# Mutating a nanobody against an archaeal exosome protein

The target was an archaeal exosome protein, or possibly one domain of it, and the binder was a 122-residue nanobody.

Target sequence: MVQVVSARISAIVHATENPEKVIYAMRQACPQELFQSKPERRGLRGHYGNEISTVTLSLRGRPAGLFFSHLARILPSGDRETLLNDLDTRLDEEGRLHLRLGKEQCFRGALRLKDQDPIKILVSFRKSSDPGLRLAEDIRQFLDIPLDHNGSPSDAKVR

Starting nanobody: ELQLVESGGGLVQAGGSLTVSCAASGRTSDITRMAWSRQAPGKERELVAGITRKRRTFYADTVKGRFTISRDNAKNTLYLQMNSLKPEDTAMYYCAASSESGGLRLGPGWYWGQGTQVTVSG

In silico complex, binder last:
Amino acid sequence: MVQVVSARISAIVHATENPEKVIYAMRQACPQELFQSKPERRGLRGHYGNEISTVTLSLRGRPAGLFFSHLARILPSGDRETLLNDLDTRLDEEGRLHLRLGKEQCFRGALRLKDQDPIKILVSFRKSSDPGLRLAEDIRQFLDIPLDHNGSPSDAKVR
Amino acid sequence: ELQLVESGGGLVQAGGSLTVSCAASGRTSDITRMAWSRQAPGKERELVAGITRKRRTFYADTVKGRFTISRDNAKNTLYLQMNSLKPEDTAMYYCAASSESGGLRLGPGWYWGQGTQVTVSG
């Protein structure tokens, strides 16, 4: 069983975007237990009056675990398959998991893995004596929900 | 400001070996990750192998056991040793590098070279 230590959810707010809509999109990735959490917005003074900012929600301990479990449960089965197939490319040298969700899709209430204009998710796990290899396998076990003949998740992984 | 130049491509017989290299110049001090991708005619570009500053590696299943990625951090040079080459390895090979923290998944924030052609004849 993986143990989540922290999760950082962030997005760029482009000069033409409404920050409240970006925050709304980020909250669509969160379980309801976390709706009262307040993202931090940090602005940078832009050139010629154009400003960009970042919105960051930082979670530690139980809230971070709730977030990751929620994400694992509601991520579409096709995206879960994609994540399982390329998981090794999403782990950094510190064993943190980097995920990218579509900002536009999240705004519409759909969680989808997308590389363009993403909501970025960085998940940190408690490490073991061999964290790189065992951690990836533990994450796969947690995420690996076999599909049945209709493409729906099954309970085959509970063995 | 970060520039990547590949070299070492060419024509090689099936079963042969070839090393391609990539020299990085410009703002190289922050490079955290480097990778080789390839694109065959009519196909999408695919990640072949990647390596981090601490030399953690990734290989696509299609090249495992045949290809070896390495980097010389002092020279900012990336290498791909390709052994037991097959005609399906024929492609333009691209070097990529990033200064951002992350895994080896290619995407926005990566700089790319112009590529070097590898052609494997049967």
């Amino acid at each position: 069983m993986v143990q989540v230590v922290s999760a950082r959810i962030s997005a760029i707010v482009h000069a033409t975007e409404n920050p409240e809509k970006v925050i709304y999109a980020m909250r669509q990735a969160c379980p309801q237990e976390l709706f009262q959490s307040k993202p931090e917005r940090r602005g940078l003074r832009g050139h010629y009056g154009n400003e960009i900012s970042t919105v960051t929600l930082s979670l530690r301990g139980r809230p971070a675990g709730l977030f990751f479990s929620h994400l694992a449960r509601i991520l579409p089965s096709g995206d879960r398959e994609t994540l399982l197939n390329d998981l090794d490319t999403r782990l950094d040298e510190e064993g943190r998991l980097h995920l990218r969700l579509g900002k536009e899709q999240c705004f519409r209430g759909a969680l989808r893995l997308k590389d363009q204009d993403p909501i970025k998710i960085l998940v940190s796990f408690r490490k073991s004596s061999d964290p790189g290899l065992r951690l990836a396998e533990d994450i796969r076990q947690f995420l690996d929900i076999p599909l049945d003949h209709n493409g729906s998740p099954s309970d085959a992984k509970v063995r | 400001e970060l520039q990547l130049v590949e070299s070492g491509g060419g024509l090689v017989q099936a079963g042969g070996s070839l090393t391609v290299s990539c020299a990085a110049s410009g703002r190289t001090s922050d490079i955290t990750r480097m990778a080789w991708s390839r694109q065959a005619p009519g196909k999408e570009r695919e990640l072949v192998a990647g390596i981090t500053r601490k030399r953690r590696t990734f290989y696509a299943d299609t090249v495992k056991g045949r290809f070896t990625i390495s980097r010389d951090n002092a020279k900012n040079t990336l290498y791909l040793q390709m052994n037991s080459l097959k005609p399906e390895d024929t492609a333009m090979y691209y070097c990529a590098a990033s200064s951002e923290s992350g895994g080896l998944r290619l995407g926005p924030g990566w700089y790319w070279g112009q590529g070097t052609q590898v052609t494997v004849s049967g």

The target site comprised helical Asp88, Thr89 and Arg90, strand residues His98 and Arg100, and loop residues Leu91 to Glu94, Asp115 and Gln116. Numbering ran sequentially along each chain, following no antibody scheme. All structures and binding changes came from computation, and none was measured at the bench.

In the starting binder's CDR2 loop, Thr52 and Lys54 hydrogen-bonded to target Glu93, Arg56 bonded to the backbone of target Leu91, and Phe58 rested on target Thr89. In CDR3, Leu104 and Arg105 paired backbone to backbone with that threonine, and Arg105 formed salt bridges with target Asp86 and Asp115. Each step mutated the best design so far, called the parent.

## Step 1

Given Lys54Asn, Arg56Glu and Phe58His, the variant was expected to fall short of the parent in binding. It could not be placed reliably on the target. Removing positive charges and adding a negative one near target Glu93 may have hurt, though no mutation was isolated.

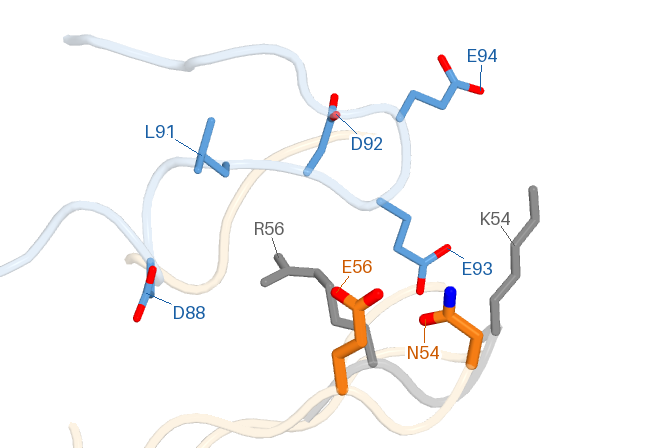
Lys54Asn and Arg56Glu near target Leu91 to Glu94, with old side chains gray, new ones orange and target residues blue. Here and below, any dashes link polar atoms that lie close in one sampled model; the text goes by what most predictions agree on, which may be fewer bonds.

## Step 2

The predicted effect of Gly103Pro on binding was unfavorable. The glycine had grazed target Thr89 to Asp92 and His98. Proline adds bulk and restricts the backbone, which this parent perhaps could not accommodate, but the complex was too uncertain to tell.

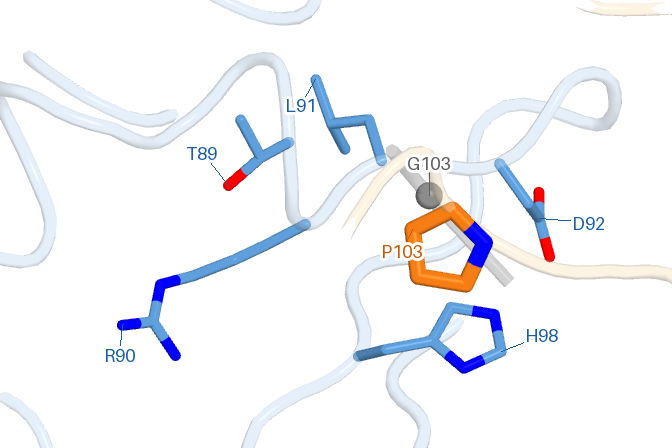
Gly103Pro beside target Thr89 to Asp92 and His98.

## Step 3

Modelled affinity after Phe58Thr, Gly102His and Leu104Tyr stood below the parent's. No dependable binding mode emerged. Losing the ring against target Thr89, or enlarging a glycine that had skimmed target His98, could have contributed.

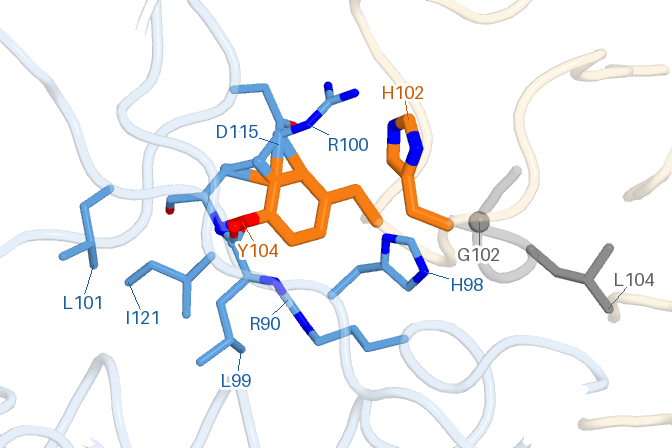
Gly102His and Leu104Tyr with target Arg90, His98, Arg100 and Asp115.

## Step 4

The variant with Thr52Glu, Lys54His and Arg105Trp was predicted to be a weaker binder than the parent. Its contacts were unresolved. Chemically, it put an acid where threonine had bonded to target Glu93 and removed the charge paired with target Asp86 and Asp115, both plausible costs.

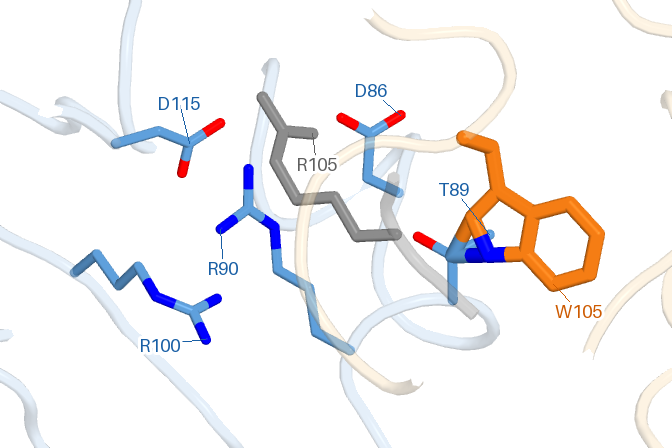
Arg105Trp among target Asp86, Thr89, Arg90, Arg100 and Asp115.

## Step 5

Judged against the parent, the Phe58Gln variant's computed hold was neither firmer nor looser. Phenylalanine had leaned on target Thr89, whereas glutamine lay against target Asp88 and hydrogen-bonded to its backbone. The exchange was apparently even, and the parent was kept.

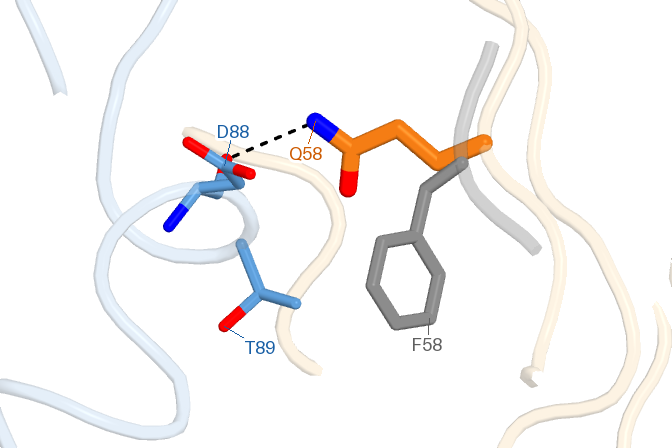
Phe58Gln beside target Asp88 and Thr89.

## Step 6

With the parent as baseline, Thr52His, Arg56Lys and Leu104Asn lowered predicted affinity. The original residues had hydrogen-bonded to target Glu93, Leu91 and Thr89, respectively. Without a trustworthy model of the new complex, the fate of those bonds was unknown.

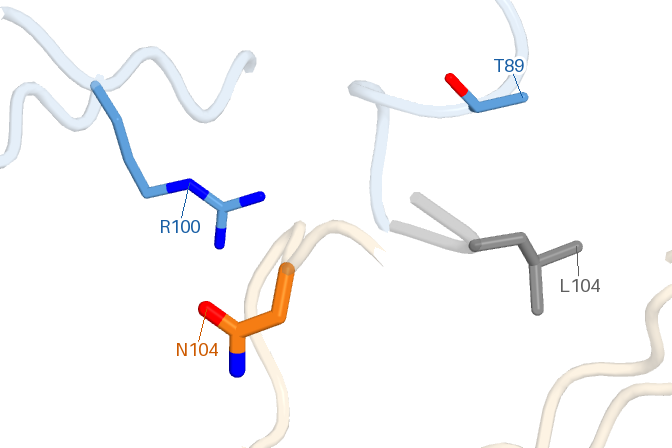
Leu104Asn overlaid on the parent's pose, with target Thr89 and Arg100.

## Step 7

With Gly103Tyr, Leu104Gln and Arg105Trp, the nanobody was expected to bind less well than the parent. Its position on the target was uncertain. Large rings may have crowded the segment paired with target Thr89, and tryptophan could not replace arginine's salt bridges.

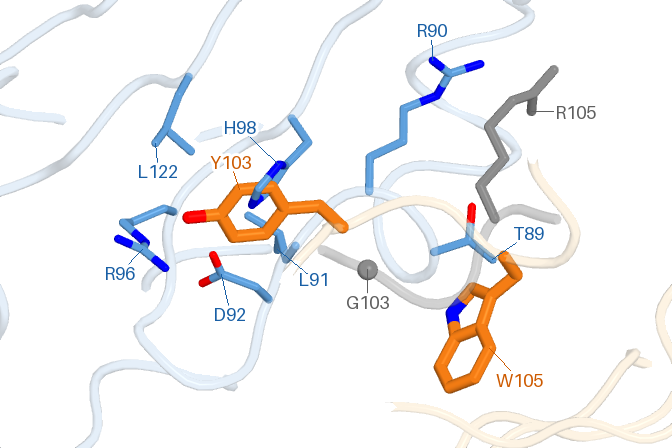
Arg105Trp and Gly103Tyr overlaid on the parent's pose, near target Thr89 to Asp92 and His98.

## Step 8

The computed effect of Ser99Leu on binding was essentially null. Neither side chain made lasting contact with the target, which probably explained the indifference. The parent was retained.

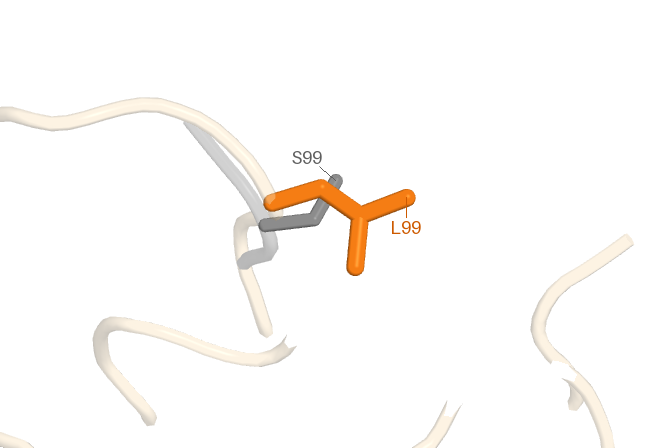
Ser99Leu, with no target residue near enough to draw.

## Step 9

Predicted affinity after Gly107Glu stood far above the parent's. Glycine had made no persistent contact, while glutamate just reached target Arg100 and Asp115. Elsewhere, binder Lys54 gained a salt bridge with target Glu94. Binder Arg105 lost its salt bridge with target Asp86 and its backbone bond with target Thr89, but no longer sat near the like charge of target Arg100.

Better charge balance around that target arginine may have helped, although the glutamate's light contact alone hardly explained so large a gain. This variant became the parent.

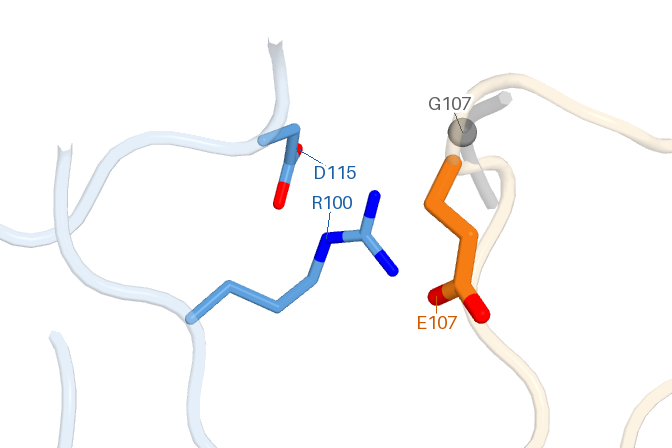
Gly107Glu with target Arg100 and Asp115.

## Step 10

Against the new parent, the Gly103Pro variant's modelled hold was far looser. The glycine's glancing contacts with target Thr89 to Asp92 and His98 again gave way to an ill-defined complex, leaving the cause unclear.

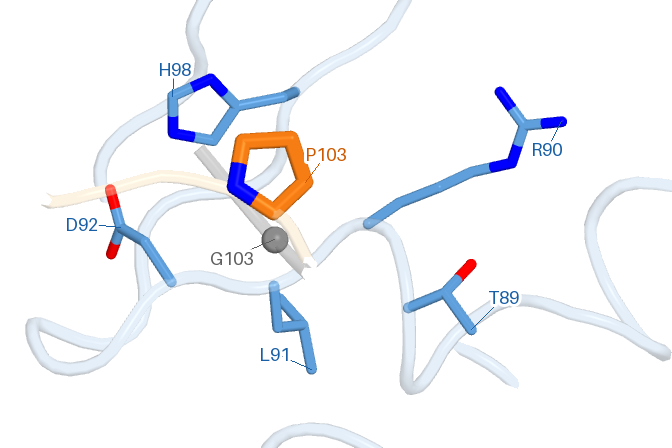
Gly103Pro near target Thr89 to Asp92 and His98.

## Step 11

Relative to the parent, Lys54Asp, Leu104Glu and Arg105Lys sharply lowered computed affinity. No credible arrangement was found. Reversing the charge at binder position 54 plausibly turned attraction to target Glu94 into repulsion, but the other mutations may have shared the cost.

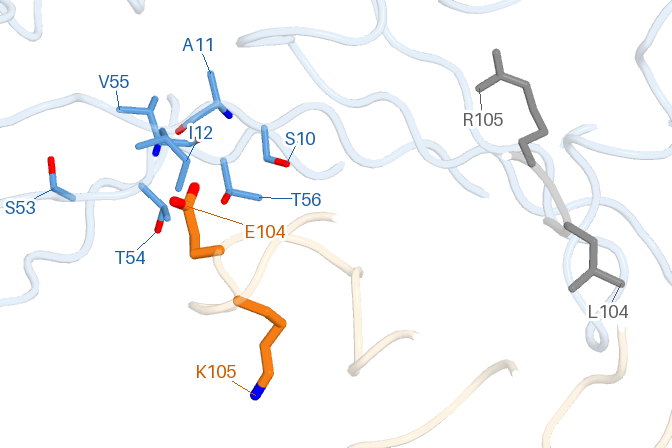
Arg105Lys and Leu104Glu overlaid on the parent's pose, with target Ser10 to Ile12 and Ser53 to Thr56.

## Step 12

Given Thr52Ala, Arg56His and Gly103Tyr, binding was expected to fall far short of the parent's. The new contacts could not be established. Alanine lacked a hydroxyl to offer target Glu93, and histidine may have been too short to reach the backbone of target Leu91.

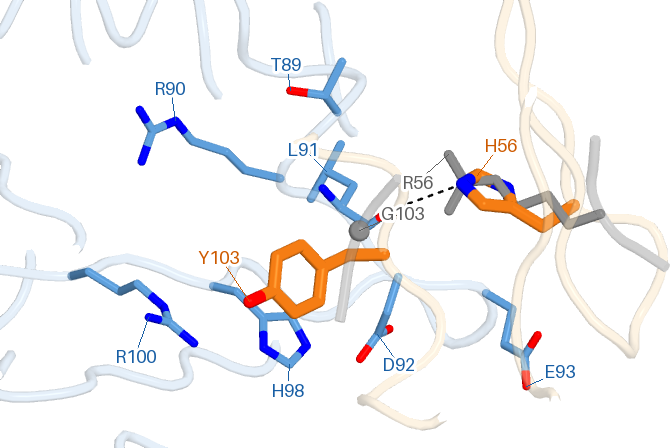
Gly103Tyr and Arg56His with target Thr89 to Glu93 and His98.

## Step 13

The modelled effect of Arg105Pro on binding was strongly unfavorable. Arginine had lain against target Thr89 and Arg90 and paired with target Asp115, while the variant had no reliable placement. Proline offers that aspartate neither a charge nor a hydrogen-bond donor, and may also have distorted the loop.

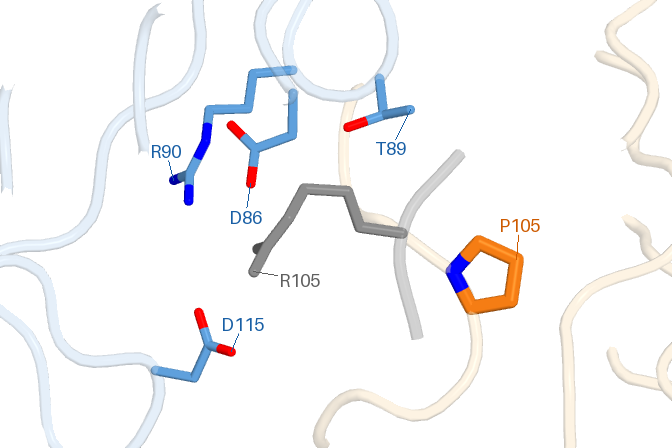
Arg105Pro overlaid on the parent's pose, with target Asp86, Thr89, Arg90 and Asp115.

## Step 14

Computed affinity after Lys54Tyr, Arg56Tyr and Leu104Ser stood far below the parent's. The bound geometry remained doubtful. Tyrosine could not sustain lysine's salt bridge to target Glu94, one possible contributor to the loss.

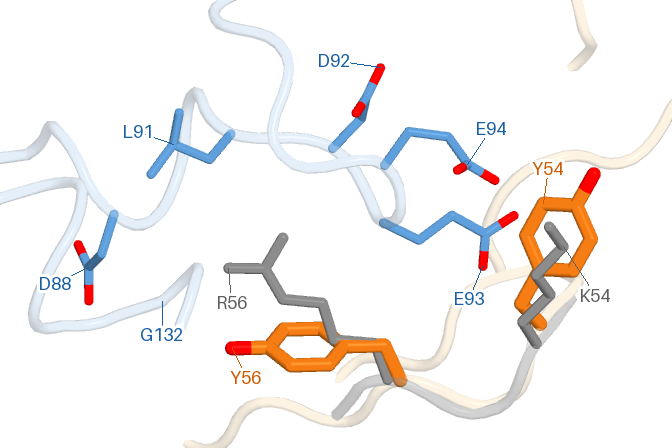
Arg56Tyr and Lys54Tyr overlaid on the parent's pose, near target Asp88 and Leu91 to Glu94.

## Step 15

The Arg55Tyr variant was about the same as the parent in predicted binding. Both residues only brushed target Glu93, suggesting that this position's charge mattered little. The mutation was not kept.

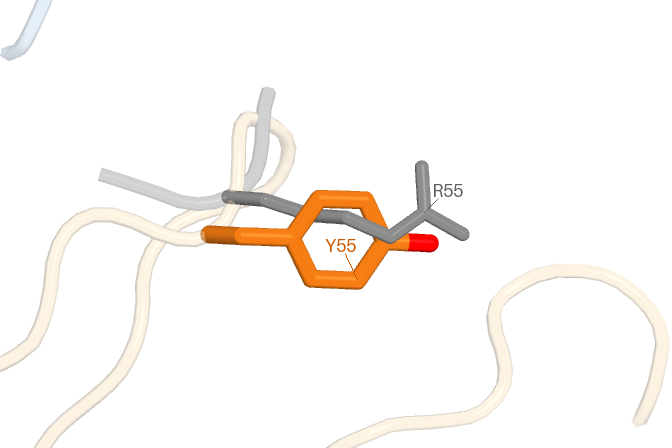
Arg55Tyr, shown without target residues.

## Step 16

Judged against the parent, the variant with Thr57Ile, Ser99Leu and Arg105His had a firmer predicted hold. Histidine stayed against target Thr89 and Arg90, and the backbone bond to that threonine returned. It also nestled against target Asp115, replacing the salt bridge with a hydrogen bond.

A largely neutral ring may have satisfied the aspartate without repelling target Arg90. Binder positions 57 and 99 made no sustained target contact before or after, but indirect contributions could not be excluded. All three mutations were carried forward.

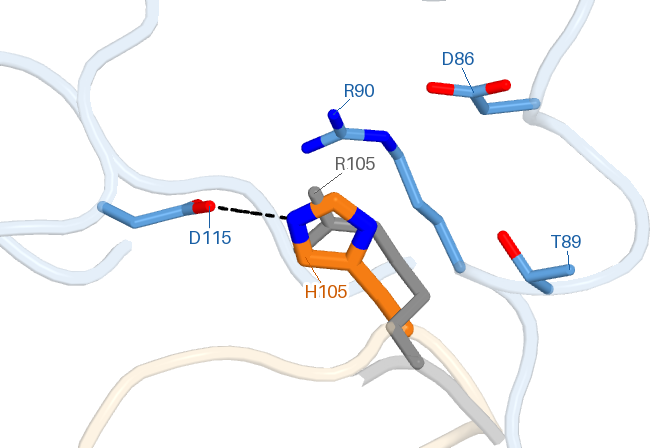
Arg105His among target Asp86, Thr89, Arg90 and Asp115.

## Step 17

With the parent as baseline, Arg55Pro, Arg56Leu and Gly103Pro raised modelled affinity. Binder position 55 lost its faint contact with target Glu93. Leu56 gave up arginine's hydrogen bonds to the backbones of target Asp88 and Leu91, and lay against target Asp92 and Glu93. Binder Pro103 settled onto target Arg90, Leu91, Asp92 and His98, a surface glycine had only skimmed.

Closer nonpolar packing may have outweighed the lost bonds. Because Gly103Pro alone had twice lowered predicted affinity, its fit presumably depended on the accompanying mutations or those from step 16. All three were kept.

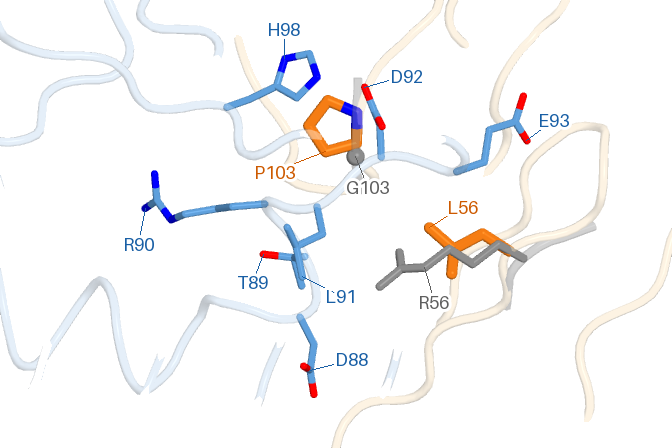
Gly103Pro and Arg56Leu with target Asp88 to Glu93 and His98.

## The final design

The step 17 variant was best overall, with a confidently modelled interface and far better predicted binding than the start. It carried Arg55Pro, Arg56Leu, Thr57Ile, Ser99Leu, Gly103Pro, Arg105His and Gly107Glu.

Final sequence: ELQLVESGGGLVQAGGSLTVSCAASGRTSDITRMAWSRQAPGKERELVAGITRKPLIFYADTVKGRFTISRDNAKNTLYLQMNSLKPEDTAMYYCAASLESGPLHLEPGWYWGQGTQVTVSG

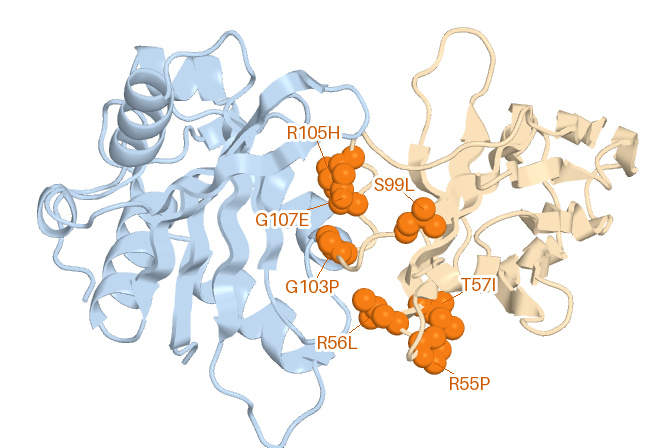
The final complex, with the target pale blue, the binder pale orange and side chains that differ from the start as orange spheres.

## What the target wanted

In CDR2, the predictions favored a hydroxyl at binder position 52 for target Glu93 and a positive charge at position 54 for target Glu94. Position 58 accepted phenylalanine or glutamine against the target helix.

In CDR3, they favored backbone pairing of positions 104 and 105 with target Thr89, an acid at 107 near target Arg100, and a hydrogen-bonding side chain at 105 for target Asp115. The best design used histidine there, with binder Pro108 resting on target Asp115 and Gln116. Leucine at binder position 56 and proline at 103 added packing around target Asp92, but were favored only in combination.

The predictions argued against proline at binder position 105, and against proline alone at 103 in the earlier parents. Variants with acids at 52, 54 or 56, tyrosine at 103, tryptophan at 105 or a replacement for Leu104 also fared worse, though always alongside other mutations, so those cautions remained tentative.